# Mutating a minibinder against ATP synthase subunit s

The target is mitochondrial ATP synthase subunit s from Hexacorallia.

Target sequence: MLFHLQTLSFDECFNSNFTAVGICFMAPHGNKHSLHNCCCFRVAAEWILRCGGAVKFKNFEKWIQNYNAIPDGPKGKFFLEAISAKGISVTTGGLQHLDGLQHLRLLNVNSCVYVTNMNKLLPVKESLEELDIGNCVAISDISPLFELKKLRKLVLTNTPKIKQREETIASLQKRLPDCVIEE

Starting binder, the first reference: SKRYKMMMNFLNEQIDDLEDWAEENGKSKKKIKKFKKFAKKFSKWFDKELKKGLKDTQKAFKYFFKQAYKILI

A model of the two together, with the target as the first chain:
């Protein structure tokens, strides 16, 4: 199963949604190869579960909170669709694990007090539809959110450090006219 | 084992990230020193328990993060 994934070229993995999410891996030499350039669902799921959160896979009915329930199989077969990190201790550095999750549609980091840098969301800008950064009291710069063109729901309640908050939210709403923004 | 390395690497990454966060967010040197002391004690305990076959690492991490929050926030 995993060995057919090694036949894809690096370029093919990054050229289309099907091949780019799949299975072309960098060598396993200290790169976070699964996380960086393919849908590296296991590495990201393990990260969230170790932090105390939950994940949901595409076409799965239930959220997974147990490490042993993470699906086992080829890397091109399972896609992380949603991450719930509400009120857990994820950090901005930990958000690097979002890189490669090209099917991620929902990210909830509500009350993640250690999250400060929204640039870490750019790797999922082509898929992310719902974002909750409410009660992330250290966030001040939300300019990266302007790049999340698929966003249909944004929660940013209790984010007091956002500079020029009303003006920035109004500009964001103008850029994303179909997005429901909960301020 | 591979599991041992993965769990220790995860813990060390969290410790480094929390230290960096605390410095970047203006936490006092006293709080940062207290966190480092706690993190060192926890890391030693966790290392020993992993070698003894600790199975519920998620519960151990939940405890670590709770204590870190109490110190840093």
């Amino acid at each position: 199963m995993l060995f057919h994934l090694q036949t894809l070229s690096f370029d093919e993995c990054f050229n289309s949604n099907f091949t780019a999410v799949g299975i072309c891996f960098m060598a396993p030499h200290g790169n976070k190869h699964s996380l960086h350039n393919c849908c590296c669902f296991r590495v990201a799921a393990e990260w969230i579960l170790r932090c105390g959160g939950a994940v949901k896979f595409k076409n799965f009915e239930k959220w997974i909170q147990n490490y042993n329930a993470i699906p086992d199989g080829p890397k091109g077969k399972f896609f992380l669709e949603a991450i719930s990190a509400k009120g857990i201790s994820v950090t901005t550095g930990g958000l690097q694990h979002l890189d490669g999750l090209q099917h991620l549609r929902l990210l909830n980091v509500n009350s993640c007090v250690y999250v400060t840098n929204m640039n870490k969301l750019l790797p999922v800008k082509e898929s992310l539809e719902e974002l909750d950064i409410g009660n992330c009291v250290a966030i001040s710069d939300i300019s990266p959110l302007f790049e999340l063109k698929k966003l249909r729901k944004l929660v940013l309640t209790n984010t007091p450090k956002i500079k020029q908050r009303e003006e920035t939210i109004a500009s964001l709403q103008k850029r994303l006219p179909d997005c429901v923004i909960e301020e | 084992s591979k599991r041992y390395k993965m769990m220790m690497n995860f813990l060390n990454e969290q410790i480094d990230d929390l230290e960096d966060w605390a410095e970047e967010n203006g936490k006092s040197k006293k709080k940062i020193k207290k966190f480092k002391k706690f993190a060192k004690k926890f890391s030693k305990w966790f290392d020993k328990e992993l070698k003894k076959g600790l199975k519920d690492t998620q519960k151990a991490f939940k405890y670590f993060f709770k204590q870190a929050y109490k110190i840093l926030i």

All structures and binding outcomes described here are computer predictions, not measurements.

## 1. F10V

With F10V, computed binding goes down sharply. In the reference, F10 in binder helix 1 rests against R50 and C51 of a target helix. Valine is also hydrophobic, but it is shorter and less suited to a helix, so it probably cannot replace the ring. The variant has no reliable placement on the target and is set aside.

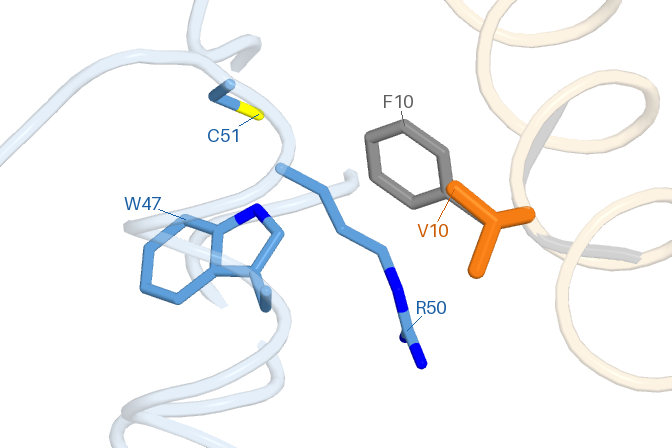
F10V overlaid on the reference pose, with the old side chain in gray, the new one in orange and target W47, R50 and C51 in blue. Here and below, any dashes link polar atoms that lie close in one sampled model; the discussion ignores those that don't recur across predictions.

## 2. F65V

F65V makes the modelled interaction much weaker. F65, in binder helix 3, lies against target C51 and S89, and with valine there the complex is no longer predicted with confidence. This position, too, appears to need the reach of a large side chain, and F65 stays.

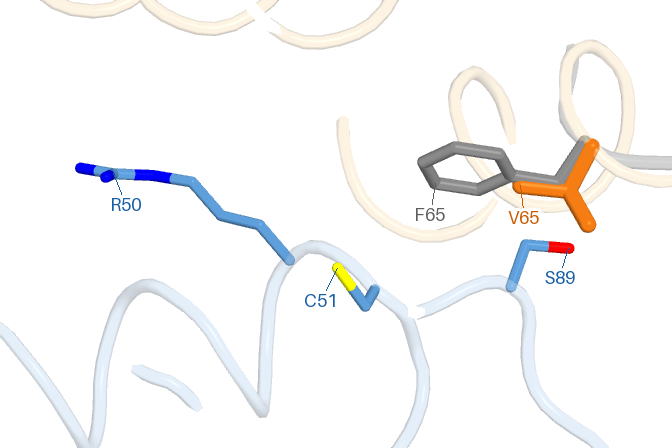
F65V overlaid on the reference pose, beside target R50, C51 and S89.

## 3. Q58N

The Q58N variant ranks far lower than the reference. Q58, in binder helix 3, hydrogen bonds to the target backbone at L49 and Q65. Asparagine offers the same amide on a chain one methylene shorter, so it may fall short of these partners, although its pose is too uncertain to show this. Glutamine is retained.

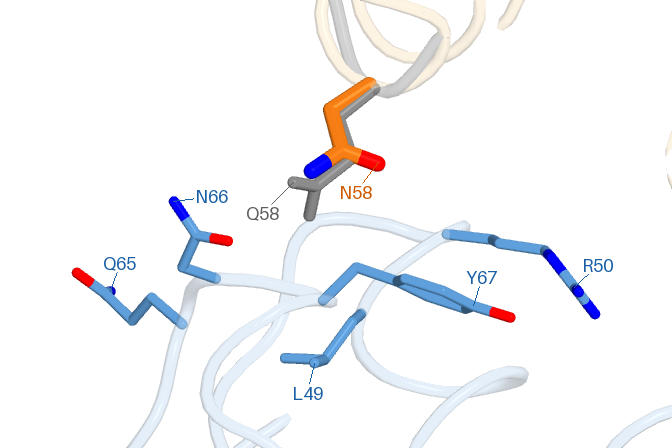
Q58N on the reference pose, with target L49, R50, Q65, N66 and Y67.

## 4. D17N

D17N is predicted to be advantageous and becomes the reference. D17, in binder helix 1, touches target T91 and hydrogen bonds to it. N17 lacks that bond here but lies against both T91 and G93. Elsewhere, binder E13 gains a hydrogen bond to target H97, and binder I73 reaches target Y114. A neutral amide may be easier than a charged carboxylate to bury against this uncharged patch.

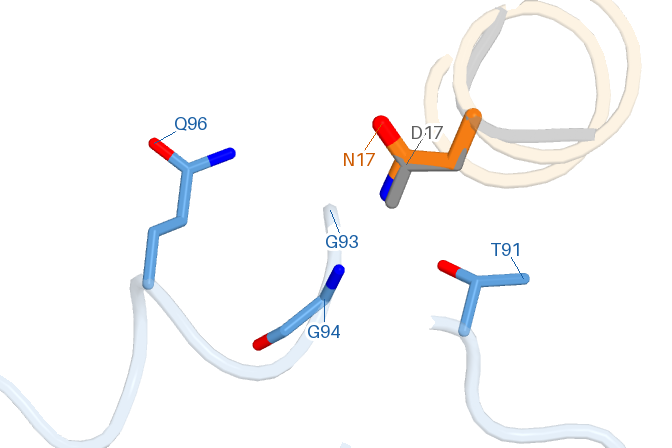
D17N with the previous binder laid onto the new pose, near target T91, G93, G94 and Q96.

## 5. F10Y+L18E

F10Y+L18E is far inferior by the score and is dropped. In binder helix 1, F10 now contacts target W47, R50 and C51, while L18 contacts target T91 and Y114. Adding a hydroxyl and a charge to these nonpolar side chains could make them costly to bury. No dependable pose emerges, and either mutation could be responsible.

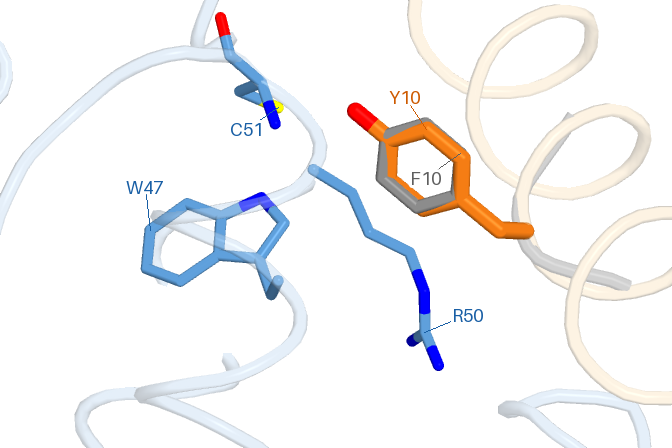
F10Y overlaid on the reference pose, beside target W47, R50 and C51.

## 6. Q58W

Computed binding falls steeply with Q58W. In the reference, binder Q58 still hydrogen bonds to the backbone of target L49. A bulky, rigid indole probably cannot reproduce that geometry, and the variant has no clear docking position. Taken with Q58N, this suggests that both the length and the amide of glutamine matter, and Q58 remains.

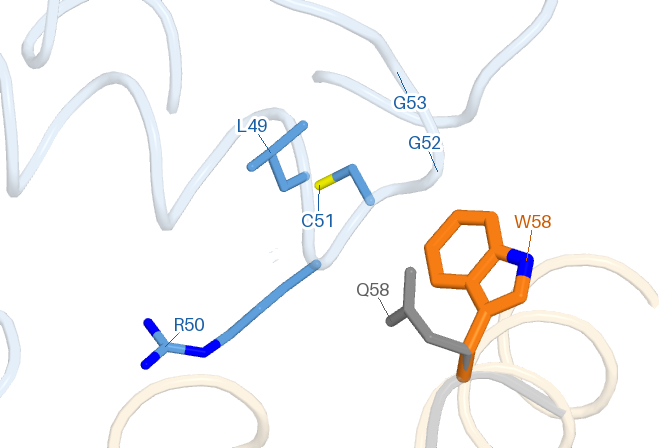
Q58W on the reference pose, with target residues L49 through G53.

## 7. L18F+L72S

L18F+L72S is predicted to be severely damaging and is not kept. Binder L18 sits against target T91 and Y114, while L72 in binder helix 3 only grazes Y114. Phenylalanine may crowd the first site, or serine may destabilize helix 3. Without a trustworthy pose or separate variants, the cause stays open.

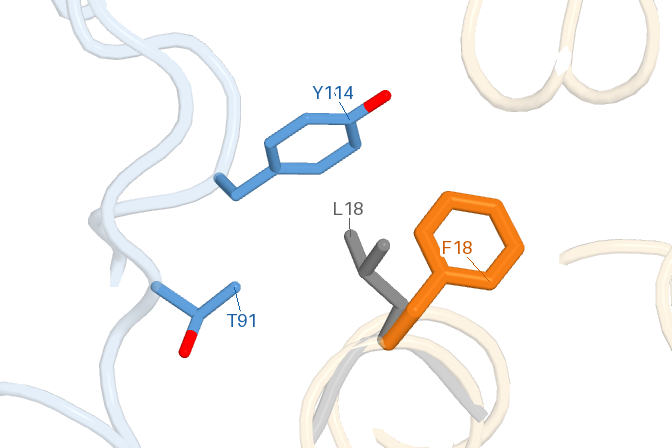
L18F overlaid on the reference pose, next to target T91 and Y114.

## 8. K2M+Q14F

With K2M+Q14F, the modelled interaction gets far weaker, so the reference stands. Both positions are in binder helix 1, where K2 has no lasting target contact and Q14 just brushes target W47 and C51. The variant cannot be placed reliably. Proximity makes a clash from the new ring the likelier cause, but this is not isolated.

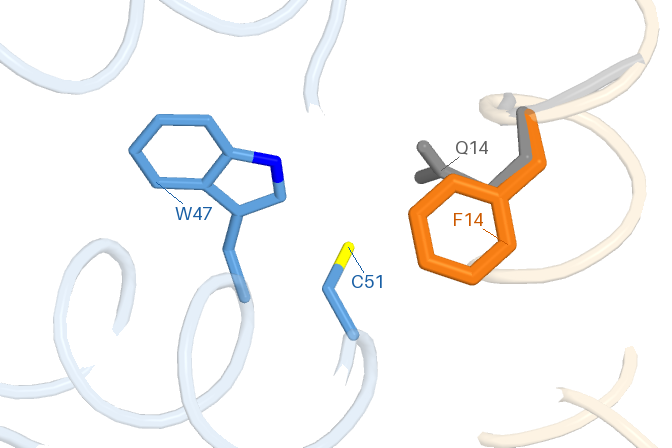
Q14F on the reference pose, near target W47 and C51.

## 9. Q14I+Y69W

Q14I+Y69W ranks much lower and is discarded. Binder Q14 lies at the fringe of target W47 and C51, and Y69 in binder helix 3 leans on V113 in a target loop. Branched isoleucine or the larger tryptophan might spoil the fit, but the predicted complex is too uncertain to distinguish them.

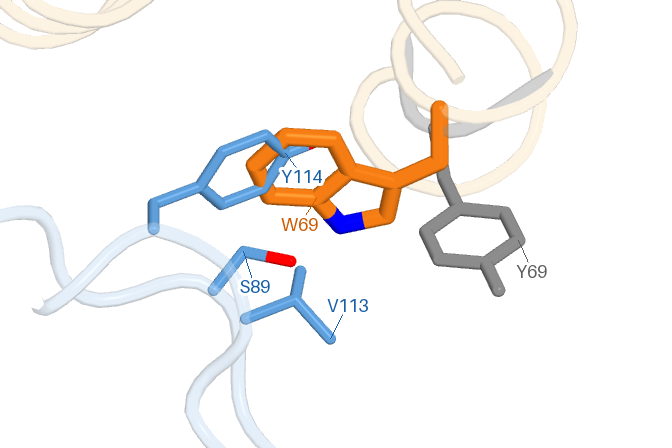
Y69W overlaid on the reference pose, with target S89, V113 and Y114.

## 10. E13L+I73F

E13L+I73F sends computed binding far down, and neither mutation is kept. Leucine cannot make the hydrogen bond from E13, in binder helix 1, to target H97. At the binder's terminal loop, phenylalanine may fit target V113 and Y114 less well than I73 does. Both explanations are tentative, since no convincing pose is found.

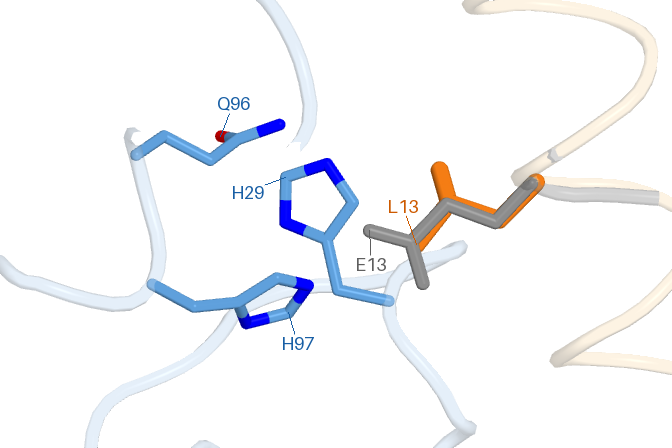
E13L on the reference pose, beside target H29, Q96 and H97.

## 11. Q14F+N25Y

By the score, Q14F+N25Y is greatly inferior, leaving the reference unchanged. In binder helix 1, Q14 skims target W47 and C51, and N25 skims target T116. Aromatic replacements leave the binding mode unresolved. Every variant with a hydrophobic residue at position 14 has fared badly, which casts suspicion on that change, though each carries a second mutation.

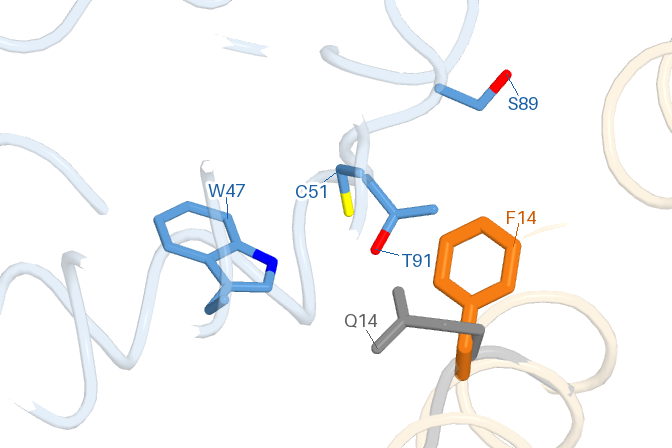
Q14F on the reference pose, with target W47, C51, S89 and T91.

## 12. M7E+F61Y

The modelled interaction gets stronger with M7E+F61Y, and both mutations join D17N in the reference. Previously, M7 in binder helix 1 and F61 in helix 3 both rested against target R50. In a shifted pose, E7 forms a salt bridge with R50 and a hydrogen bond to target Y67, while Y61 keeps a ring against the arginine. Charge pairing is a plausible source of the gain, but the tyrosine may also contribute.

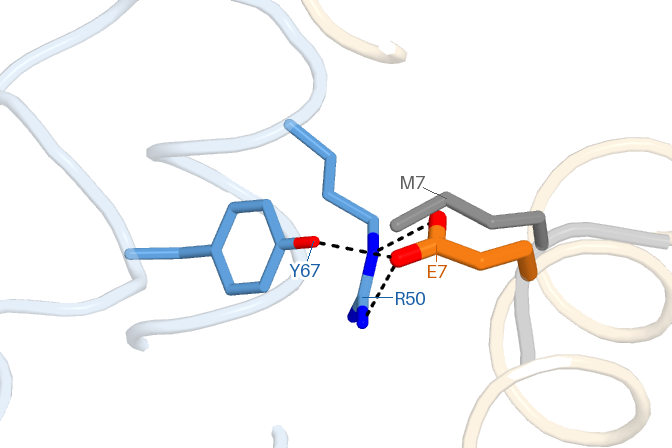
M7E with target R50 and Y67.

## 13. M6Y

M6Y is predicted to be tolerated, with no clear gain, and is not adopted. M6 in binder helix 1 makes only glancing contact with target E46 and R50, and Y6 merely grazes R50. The pose moves and binder E13 settles against target H97, but the ring itself seems to find little useful surface.

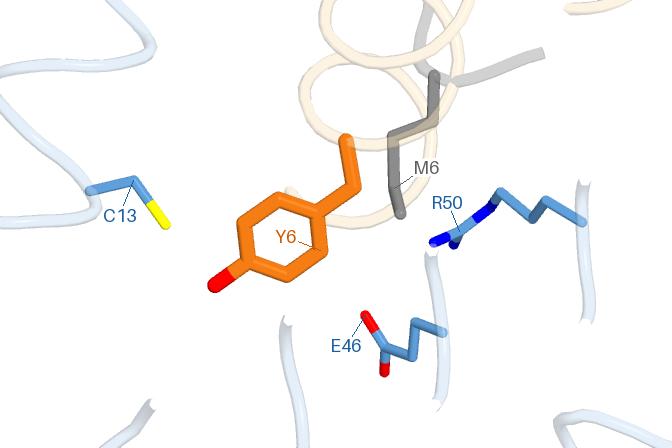
M6Y with target C13, E46 and R50.

## 14. E13N+N17L

E13N+N17L ranks lower, so the reference is retained. Binder E13 hydrogen bonds to target H97, whereas the shorter N13 has no persistent partner. Binder L17 still meets target G93 but loses the contact N17 makes with T91, and the pose shifts. Either loss could explain the decline, suggesting that this stretch of helix 1 needs polar groups of suitable reach.

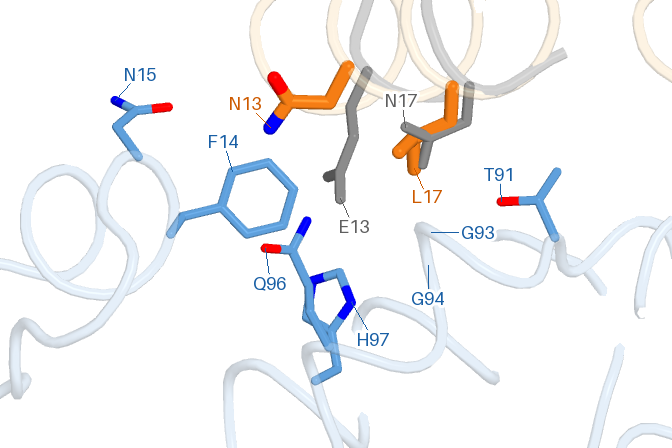
E13N+N17L with target residues including T91, G93 and H97.

## 15. W21Y+N25M

Computed binding goes up with W21Y+N25M, which becomes the reference. In binder helix 1, W21 lies on target Y114 and hydrogen bonds to its backbone. Y21 gives up that bond but spans Y114 and T116. M25 packs against target T116 and A138, which N25 scarcely reaches. The pose adjusts, and binder E24 now touches and hydrogen bonds to T116. Broader coverage of these target loops probably outweighs the lost bond, though neither mutation can be credited alone.

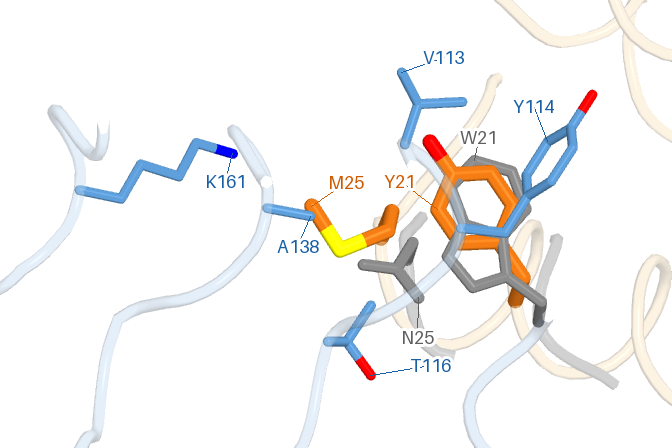
W21Y+N25M with target V113, Y114, T116, A138 and K161.

## 16. K2L

K2L leaves computed binding essentially unchanged. Neither lysine nor leucine at this early position in binder helix 1 holds a contact with the target, which fits the neutral result. The reference keeps K2.

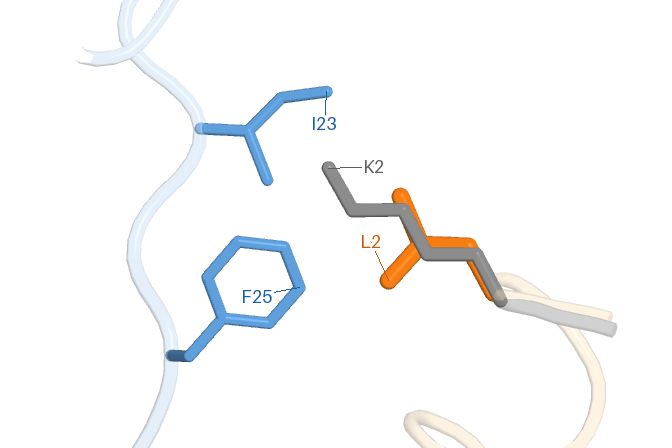
K2L with the previous binder laid onto the new pose, showing target I23 and F25.

## 17. N17Q

The N17Q variant ranks about level with the reference and is not carried forward. By now, binder N17 hydrogen bonds to target T91 and touches T91 and G93. Q17 preserves these contacts and adds a hydrogen bond to the target backbone at G94. However, the pose shifts and binder E13 loses its bond to target H97, so gain and loss may cancel.

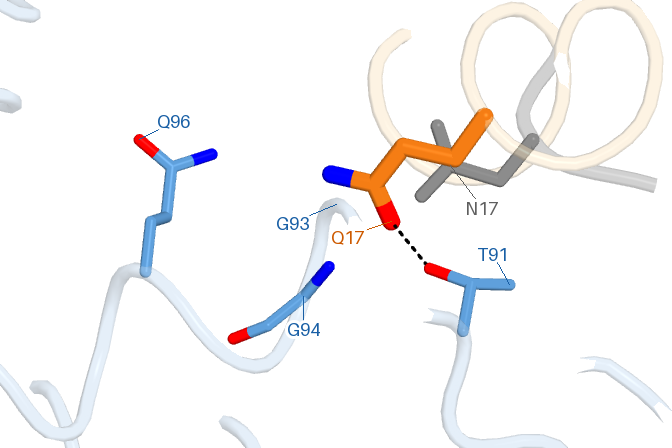
N17Q with target T91, G93, G94 and Q96.

## 18. E7L+M25F

E7L+M25F is predicted to be highly damaging and is rejected. Binder L7 cannot form the salt bridge to target R50 and hardly reaches that residue. Binder F25 contacts target T116 and A138 as methionine does, but the neighbouring binder E24 loses both its packing and its hydrogen bond with T116. The missing charge pair, the disturbance around T116, or both could account for the drop.

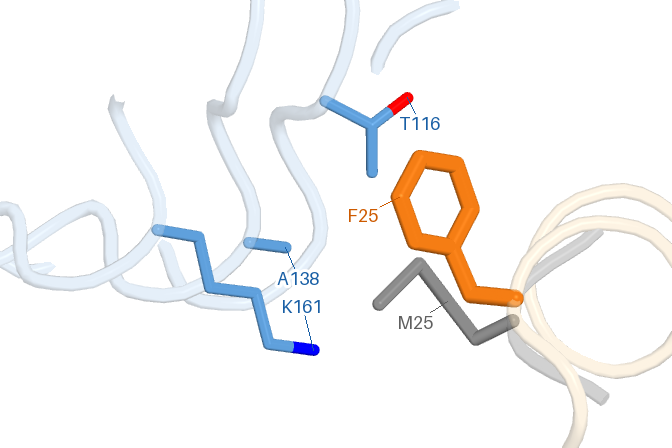
M25F with target T116, A138 and K161.

## The final design

The best design is variant 15, which carries D17N+M7E+F61Y+W21Y+N25M. It ranks far higher than the starting binder, and its interface is predicted with confidence.

Final sequence: SKRYKMEMNFLNEQIDNLEDYAEEMGKSKKKIKKFKKFAKKFSKWFDKELKKGLKDTQKAYKYFFKQAYKILI

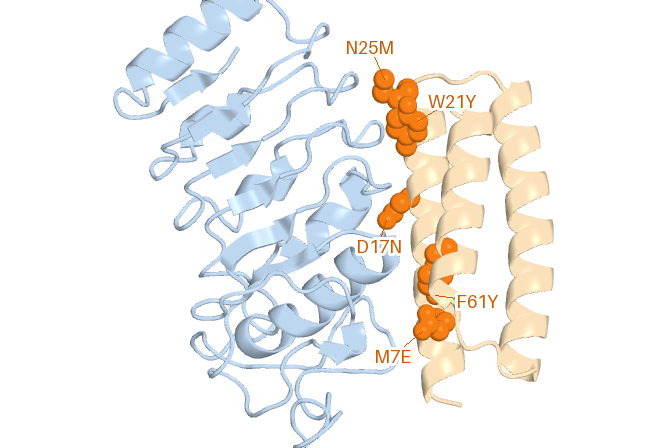
The final complex, with the target in pale blue, the binder in pale orange and side chains that differ from the start as orange spheres.

## What this target wants from a binder

The predictions favor aromatic side chains around the target helix bearing W47, R50 and C51, supplied by binder F10, Y61 and F65. Beside these rings, they favor a glutamate at binder position 7 to pair with target R50, and a glutamine at 58 to reach the backbone of target L49.

Along the middle of binder helix 1, the preferred pattern is E13 facing target H97, a neutral amide (asparagine or glutamine) at 17 facing target T91 and G93, and L18 against target T91 and Y114. The target loop surface formed by V113, Y114, T116 and A138 is best covered by binder Y21, M25, Y69 and I73, with E24 adding a hydrogen bond. Binder positions 2 and 6 appear more permissive, accepting leucine and tyrosine respectively.

The clearest changes to avoid, judged by computed binding, are valine at binder position 10 or 65 and asparagine or tryptophan at 58. Hydrophobic residues at 7, 13, 14 or 17, and charge or extra bulk at 18, also look unfavorable, although that evidence comes only from paired mutations.